A 70-residue minibinder against the regulatory protein RecX

A loop tryptophan distinguishes this site on RecX from a Bdellovibrionales bacterium, where it lies near a helix bearing small hydrophobic and charged side chains. All structures and outcomes described here are model predictions, not experimental results.

Target sequence: MDPRAENQLSDNLAMAMDKLVRFLARRDHSELELQEKLGKSFTQEVVDRAIETARERKWLPDPQELAERVASALGAKRKGQLYIQNYLRKKGLPPVPRQEEQELEKARDLLKSRFDCFDNWLDHEMKQKAYRYLANRGFEDQIIKKVLYEKS

Starting binder: DPVVRKFEEIRKELRALLKKYPSPLAQLFLNYFEELFNETKGSGITESESRRLQQLAHIVTETAIADAAQ

Modelled complex:
């Protein structure tokens, strides 16, 4: 067995607190993110204690506010709502309500920039490619159909 | 630059606070505040950097006050 095996976890609370402070100084984190990051190096008891301290000291963001900021940032990258919802779930963050007009705007912008769709004309093969592209970016089927097959 | 002057004054206040109410945890956050401020003040502080500096300043203040109440 390699003596540097990753299963050796520290029980040093002071070191865990230092690392937690370093993470929070760079950006906000969800509790689940902190649990996963600290859990790589520290025992569960120490991780729980460190996060409890951060919670008691009010260093942690409100989960709904953090979720809204993360969703906004992903939306600025033109990610669809299904992608955003899955990302939030993986971070242990609450869902953010769908905004249909924003979803349509993102999808239309992507079609314009990626498929050169200035006159809303795409042939059948290009519509199939655009459909798969938008689906892969996490847009809901309803949104994709509206931007590809319905009059604006 | 008014944004740089604002954070210069905030840095001065935070340093004075920790002289009066030492807190090892608050000092860690102040260290990161100073690092970010020094990295950004010469090239223009963005809105996101300004928000982060404000969040760090708040955490330093609240942590120092909480530790002083112990």
């Amino acid at each position: 067995m390699d003596p540097r095996a990753e299963n050796q976890l520290s029980d040093n609370l002071a070191m865990a607190m230092d690392k937690l402070v370093r993470f929070l100084a760079r950006r906000d984190h969800s509790e689940l993110e902190l649990q996963e990051k600290l859990g790589k190096s520290f025992t569960q008891e120490v991780v729980d204690r460190a996060i409890e301290t951060a919670r008691e000291r009010k260093w942690l963001p409100d989960p709904q506010e953090l979720a809204e900021r993360v969703a906004s940032a992903l939306g600025a990258k033109r990610k669809g709502q299904l992608y955003i919802q899955n990302y939030l779930r993986k971070k242990g963050l609450p869902p953010v309500p769908r905004q249909e007009e924003q979803e349509l705007e993102k999808a239309r912008d992507l079609l314009k920039s990626r498929f050169d769709c200035f006159d809303n004309w795409l042939d059948h093969e290009m519509k199939q490619k655009a459909y798969r592209y938008l689906a892969n970016r996490g847009f809901e089927d309803q949104i994709i159909k509206k931007v590809l097959y319905e009059k604006s | 630059d008014p944004v740089v002057r604002k954070f210069e004054e905030i840095r001065k206040e935070l340093r004075a606070l920790l002289k009066k109410y030492p807190s090892p945890l608050a000092q860690l956050f102040l260290n990161y505040f100073e690092e970010l401020f020094n990295e950004t003040k010469g090239s223009g502080i963005t809105e996101s950097e300004s928000r982060r500096l404000q969040q760090l300043a708040h955490i330093v203040t609240e942590t120092a006050i909480a530790d002083a109440a112990q």

The binder initially uses its second and third helices to cover target Val21, Ala25 and Trp59, with salt bridges to target Asp28 and Arg57. Each variant is compared with its parent, the best design up to that point. Mutations are always in the binder.

Variant 1. Leucine 25 to phenylalanine is paired with arginine 52 to alanine. Leu25 rests on target Trp59, while Arg52 engages target Leu24, Arg27 and Asp28. The predicted verdict is reduced binding. No reliable complex emerges, and either the added bulk or the lost polar contacts could be responsible.

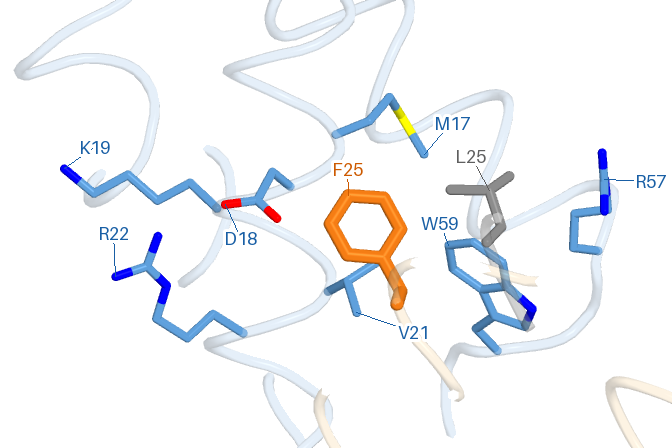
Leucine 25 to phenylalanine, overlaid on the parent's pose near target Val21 and Trp59, with the old side chain gray, the new one orange and target residues blue. Only one of the repeated predictions is pictured each time, with dashes for its possible hydrogen bonds; only those that persist from model to model count as bonds in the text.

Variant 2. Leucine 25 to methionine, beside target Trp59, accompanies glutamine 55 to arginine, where the glutamine grazes target Asp28. In this binder, the pair boosts predicted binding and is kept. Met25 reaches target Met17 as well as Trp59, and Arg55 forms a salt bridge with Asp28 and a hydrogen bond to the Trp59 backbone. Both longer side chains plausibly contribute.

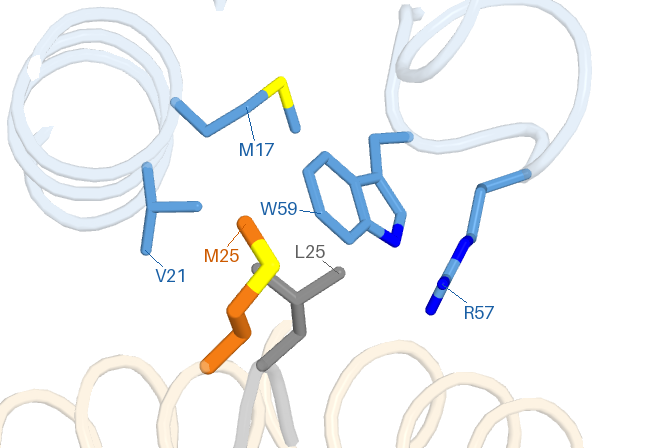
Leucine 25 to methionine, with target Met17 and Trp59.

Variant 3. Consider phenylalanine 29 to leucine with tyrosine 32 to arginine. Phe29 covers target Val21, Leu24, Ala25 and Trp59, and Tyr32 meets target Ala25 and Arg26. Modelled binding worsens greatly. The placement becomes uncertain, perhaps because two rings are lost and a positive charge arrives near target arginines.

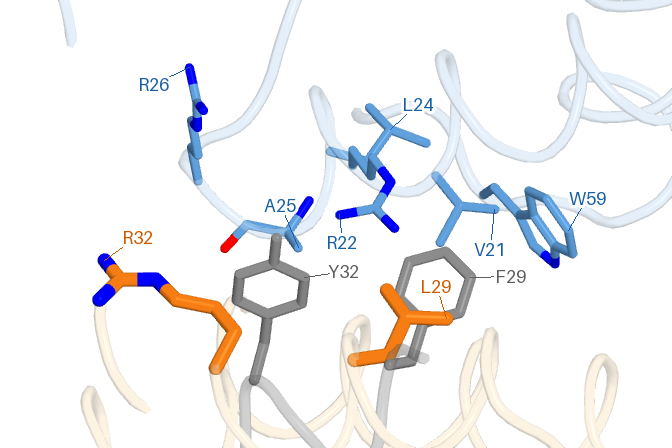
Phenylalanine 29 to leucine and tyrosine 32 to arginine, with target Val21, Ala25 and Arg26.

Variant 4. Phenylalanine 29 to tyrosine adds a hydroxyl to the ring on that same hydrophobic patch. It is predicted to be strongly affinity-enhancing and is carried forward. The binder shifts: Tyr29 retains target Val21 and Trp59, while binder Leu28 and Tyr32 move onto target Asp18, Tyr32 forming a hydrogen bond. The benefit may come from this repositioning, although some earlier packing is lost.

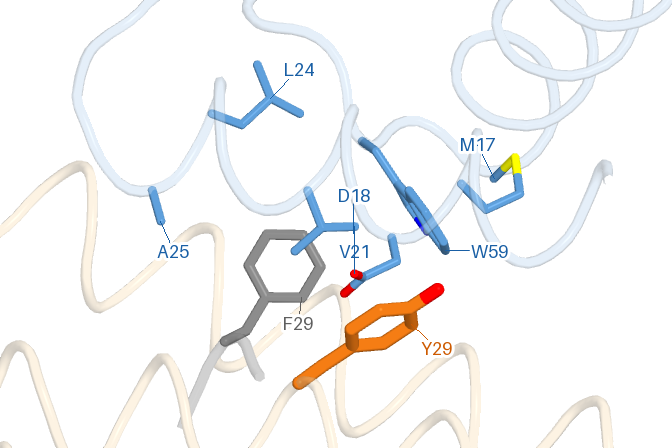
Phenylalanine 29 to tyrosine, with target Asp18, Val21 and Trp59.

Variant 5. Leucine 36 to methionine and threonine 63 to methionine replace residues that only brush target Ala25 and Trp59, respectively. The computed binding call is a large loss. No dependable pose remains, which such light contacts do not readily explain.

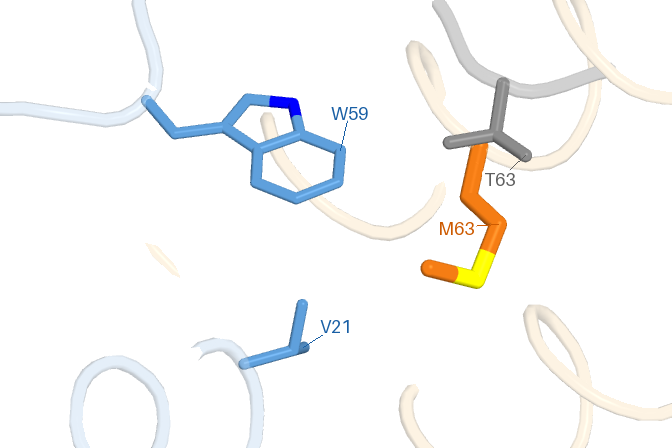
Threonine 63 to methionine, with target Val21 and Trp59.

Variant 6. Tyrosine 32 to serine comes with glutamate 62 to threonine. Tyr32 hydrogen-bonds to target Asp18 and lies along Val21 and Arg22, whereas Glu62 skims target Arg57 and Trp59. This variant is expected to bind less tightly than the parent. Thr62 settles against Arg57 and hydrogen-bonds to Trp59, but Ser32 makes no lasting contact, probably being too short.

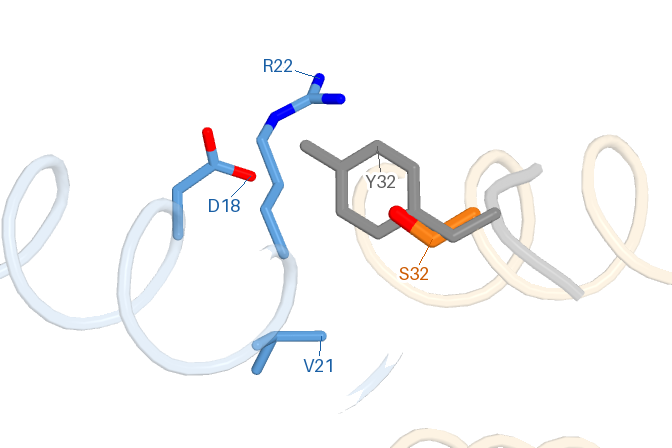
Tyrosine 32 to serine, with target Asp18, Val21 and Arg22.

Variant 7. Leucine 28 to arginine, at a position touching target Asp18, is combined with glutamate 62 to threonine, at the edge of target Arg57 and Trp59. The predicted verdict is improved binding, and both mutations enter the parent. Arg28 adds a salt bridge to Asp18, a natural match for an acidic neighbour, and Thr62 repeats its contacts from variant 6. Neither mutation is tested alone.

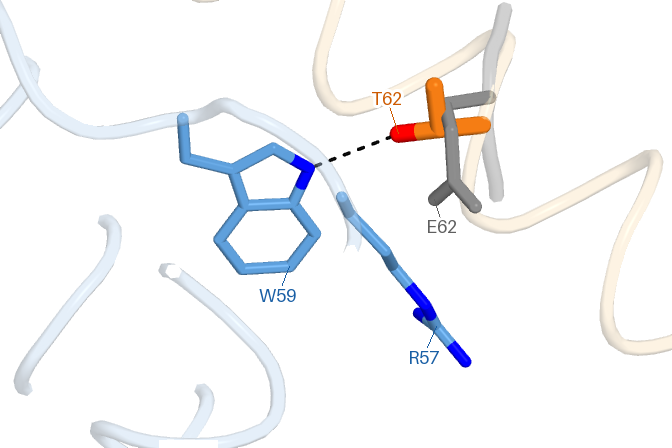
Glutamate 62 to threonine, with target Arg57 and Trp59.

Variant 8. Arginine 51 to aspartate reverses a charge that pairs with target Asp28 but also sits close to target Arg69. The mutation reduces modelled binding. Asp51 finds no stable partner, and binder Arg52 and Arg55 each lose a backbone hydrogen bond, though other bonds form. Attraction to Asp28 apparently outweighs repulsion from Arg69.

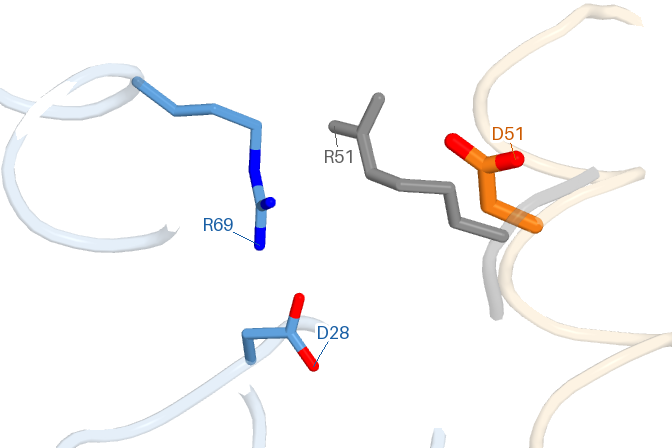
Arginine 51 to aspartate, with target Asp28 and Arg69.

Variant 9. Consider tyrosine 29 to isoleucine, which replaces the ring lying on target Val21. It worsens predicted binding sharply. Ile29 still touches Val21, but binder Arg28 and Tyr32 lose contacts with target Asp18, suggesting that Tyr29 helps position its neighbours.

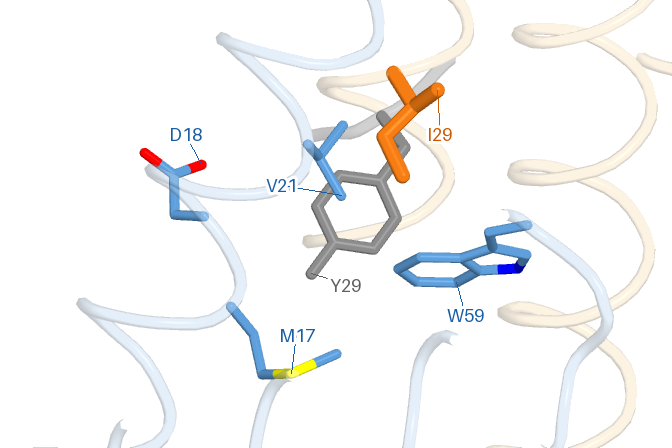
Tyrosine 29 to isoleucine, with target Asp18 and Val21.

Variant 10. Tyrosine 29 to tryptophan, over target Val21, is joined by alanine 66 to proline, which alters a marginal contact with target Arg57. The pair is computed to be strongly affinity-lowering. Trp29 touches Asp18 and Val21, Pro66 disengages, and binder His58 loses its hydrogen bond to the target Lys58 backbone. The larger ring may fit poorly, or proline may distort the third helix.

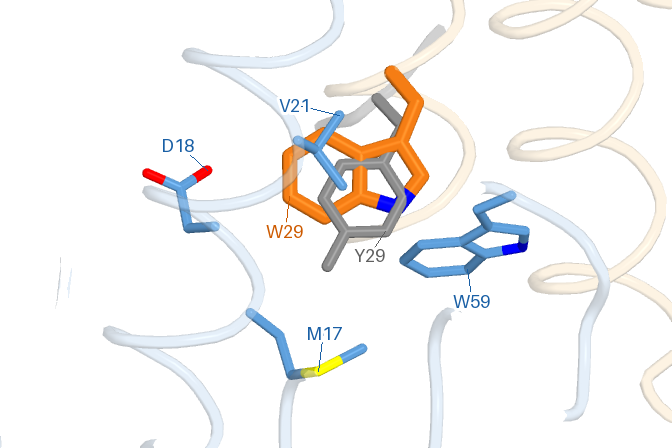
Tyrosine 29 to tryptophan, with target Asp18 and Val21.

Variant 11. Leucine 56 to alanine and isoleucine 59 to valine shorten two hydrophobic residues, the first against target Ala25 and the second against target Val21 and Trp59. The predicted call is a large loss. The complex is no longer modelled with confidence, possibly because its centre is underfilled.

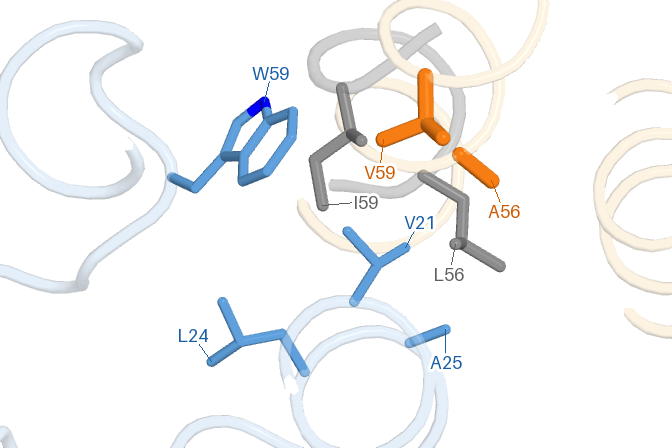
Leucine 56 to alanine and isoleucine 59 to valine, with target Val21, Ala25 and Trp59.

Variant 12. Arginine 55 to phenylalanine accompanies alanine 66 to glutamate, near target Arg57. Arg55 contacts target Leu24 and Pro61 besides bonding to Asp28 and the Trp59 backbone. The variant is expected to bind much less tightly. Glu66 leans on Arg57, but Phe55 hardly reaches Asp28, and its ring cannot supply the polar bonds, a likely cause.

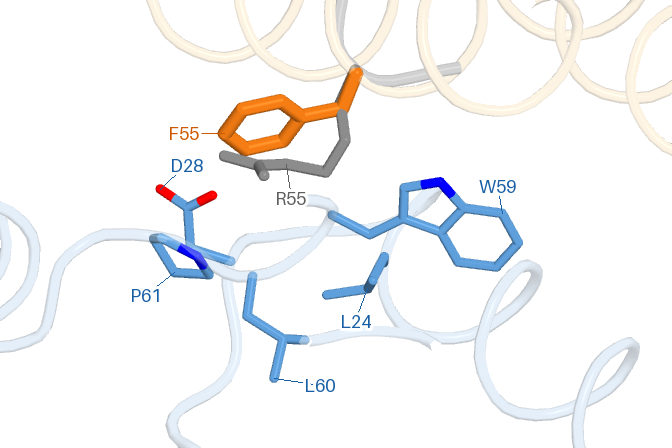
Arginine 55 to phenylalanine, with target Leu24, Asp28, Trp59 and Pro61.

Variant 13. Arginine 55 to lysine retains the charge facing target Asp28, while isoleucine 59 to threonine puts a hydroxyl where the binder meets target Val21 and Trp59. The predicted verdict is greatly reduced binding. No trustworthy pose is found. Lysine may not reproduce arginine's bonding geometry, and threonine may be too small and polar.

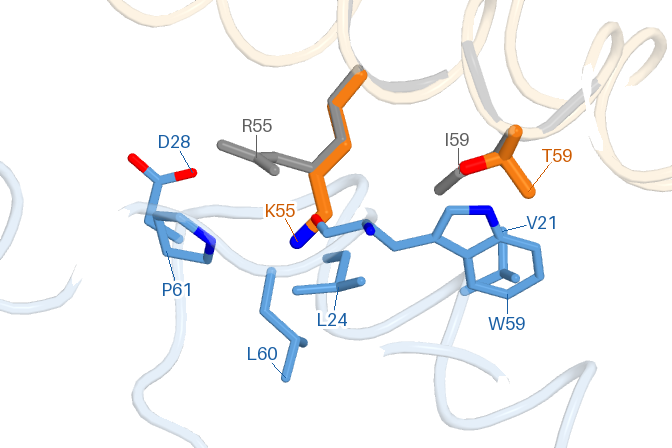
Arginine 55 to lysine and isoleucine 59 to threonine, overlaid on the parent's pose, with target Val21, Asp28 and Trp59.

Variant 14. Tyrosine 32 to phenylalanine removes the hydroxyl from the residue bonded to target Asp18, and arginine 52 to aspartate replaces a donor to the target Ala25 and Arg26 backbone. Together they reduce computed binding. Phe32 keeps Val21 and Arg22 but leaves Asp18, and Asp52 makes only glancing contact. Either loss could matter.

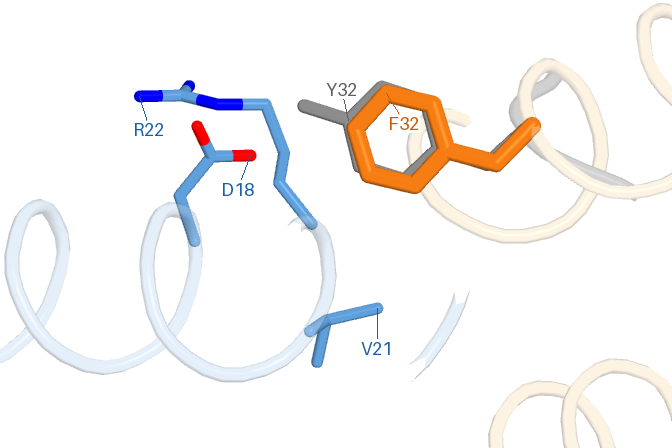
Tyrosine 32 to phenylalanine, with target Asp18, Val21 and Arg22.

Variant 15. Consider arginine 55 to alanine, at the link between target Asp28 and Trp59, together with alanine 66 to valine, on the fringe of target Arg57. Predicted binding falls steeply. The binder has no well-defined placement, and removal of the extensive Arg55 contacts seems the likelier cause.

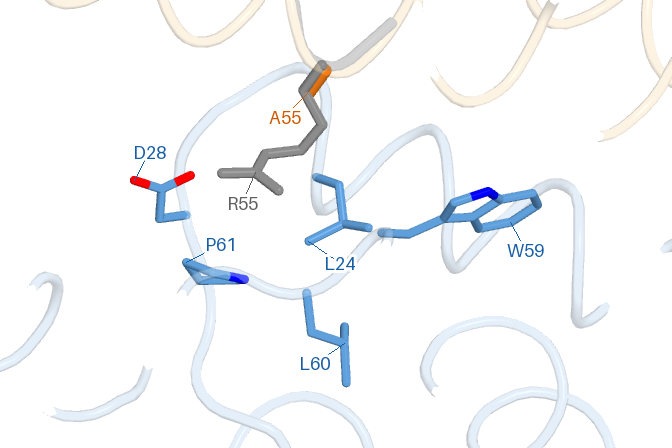
Arginine 55 to alanine, overlaid on the parent's pose, with target Asp28, Trp59 and Pro61.

Variant 16. Arginine 52 to methionine exchanges the residue bonded to the target Ala25 and Arg26 backbone for an uncharged chain. It is predicted to be roughly affinity-preserving, and the parent stays unchanged. Met52 lies along target Ala25, Arg26 and Arg27, so packing may offset the missing hydrogen bonds.

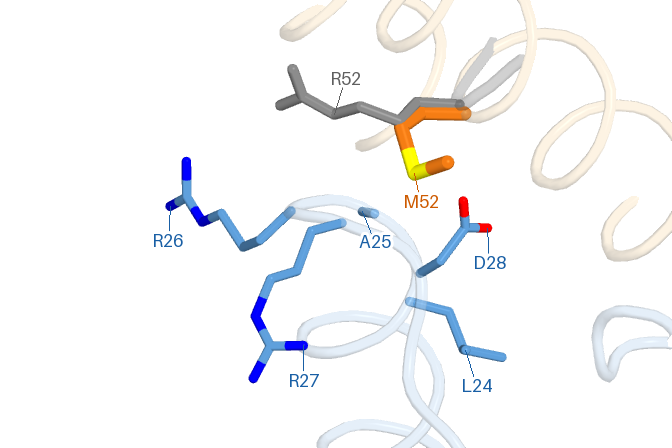
Arginine 52 to methionine, with target Ala25, Arg26 and Arg27.

Variant 17. Isoleucine 59 to leucine moves a branch point in the side chain touching target Val21 and Trp59. The modelled call is a large loss. No convincing pose survives. Since size and hydrophobicity are conserved, shape appears to matter here.

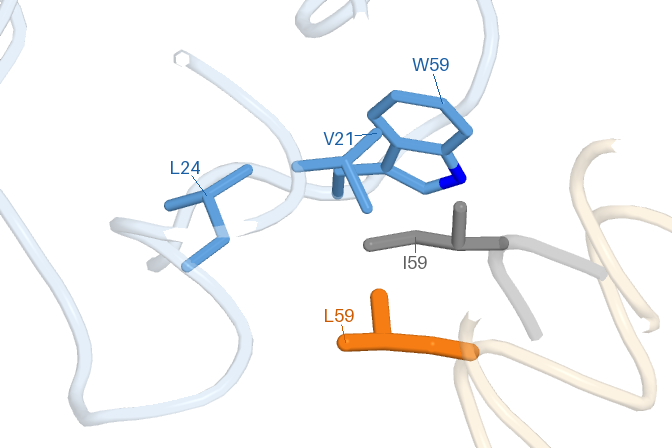
Isoleucine 59 to leucine, with target Val21, Leu24 and Trp59.

Variant 18. Tyrosine 32 to phenylalanine and arginine 52 to phenylalanine replace hydrogen-bond partners of target Asp18 and the Ala25–Arg26 backbone. The variant is expected to bind much less tightly. Phe32 meets target Arg22 and Ala25, Phe52 meets Ala25 and Arg26, and binder Arg28, Arg55 and Thr62 each lose a contact. The drop exceeds that of variant 14, suggesting that a rigid ring suits position 52 poorly.

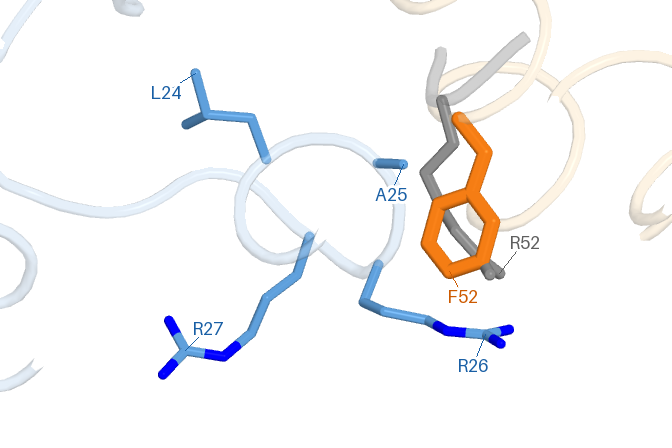
Arginine 52 to phenylalanine, with target Ala25, Arg26 and Arg27.

Variant 19. Isoleucine 59 to methionine places an unbranched chain against target Val21 and Trp59. The predicted verdict is reduced binding. Met59 keeps both contacts and adds target Leu24, but binder Arg28, Arg51 and Arg55 lose packing. Its flexibility may accommodate the site better than leucine does without matching isoleucine's fit.

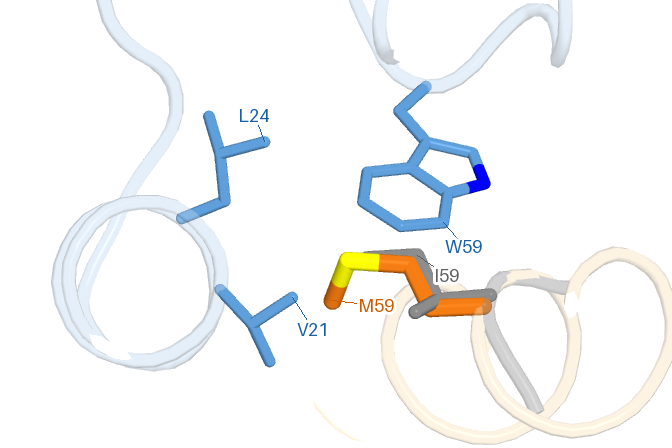
Isoleucine 59 to methionine, with target Val21, Leu24 and Trp59.

The best design overall is variant 7, which carries Met25, Arg28, Tyr29, Arg55 and Thr62. It has a confidently modelled interface and is predicted to bind far better than the start.

Final binder: DPVVRKFEEIRKELRALLKKYPSPMAQRYLNYFEELFNETKGSGITESESRRLQRLAHIVTTTAIADAAQ

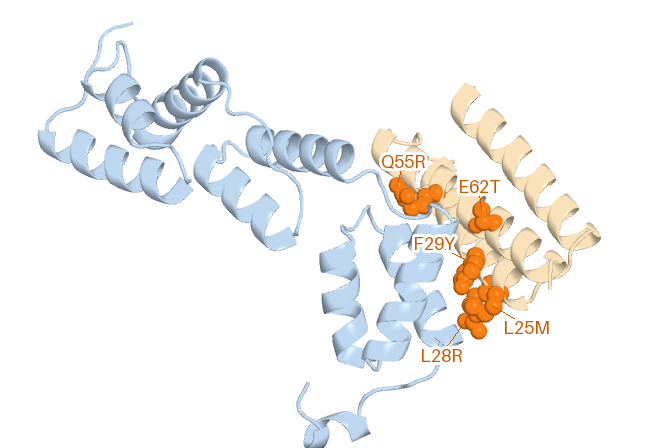
The final complex, with the target pale blue, the binder pale orange and side chains that differ from the start as orange spheres.

The predictions favor a closely fitted hydrophobic centre, with binder Ile59 against target Val21 and Trp59, Tyr29 on Val21, and Leu56 on Ala25. Single mutations support Tyr29 and Ile59 most directly. Around this centre, they favor binder Arg28 and Tyr32 facing target Asp18, and binder Arg51 and Arg55 facing target Asp28, with Arg55 also bonding to the Trp59 backbone. Binder Thr62 supplies a small polar partner for Trp59, and Met25 ends up against target Ala14. Of these surrounding residues, only Arg51 is tested alone. Binder position 52 accepts a long, flexible chain, either arginine or methionine.

The predictions disfavor reshaping Ile59, putting isoleucine at 29 or placing an acid at 51. Every variant that replaces Tyr32 or Arg55 also has weaker predicted binding, although each carries a second mutation.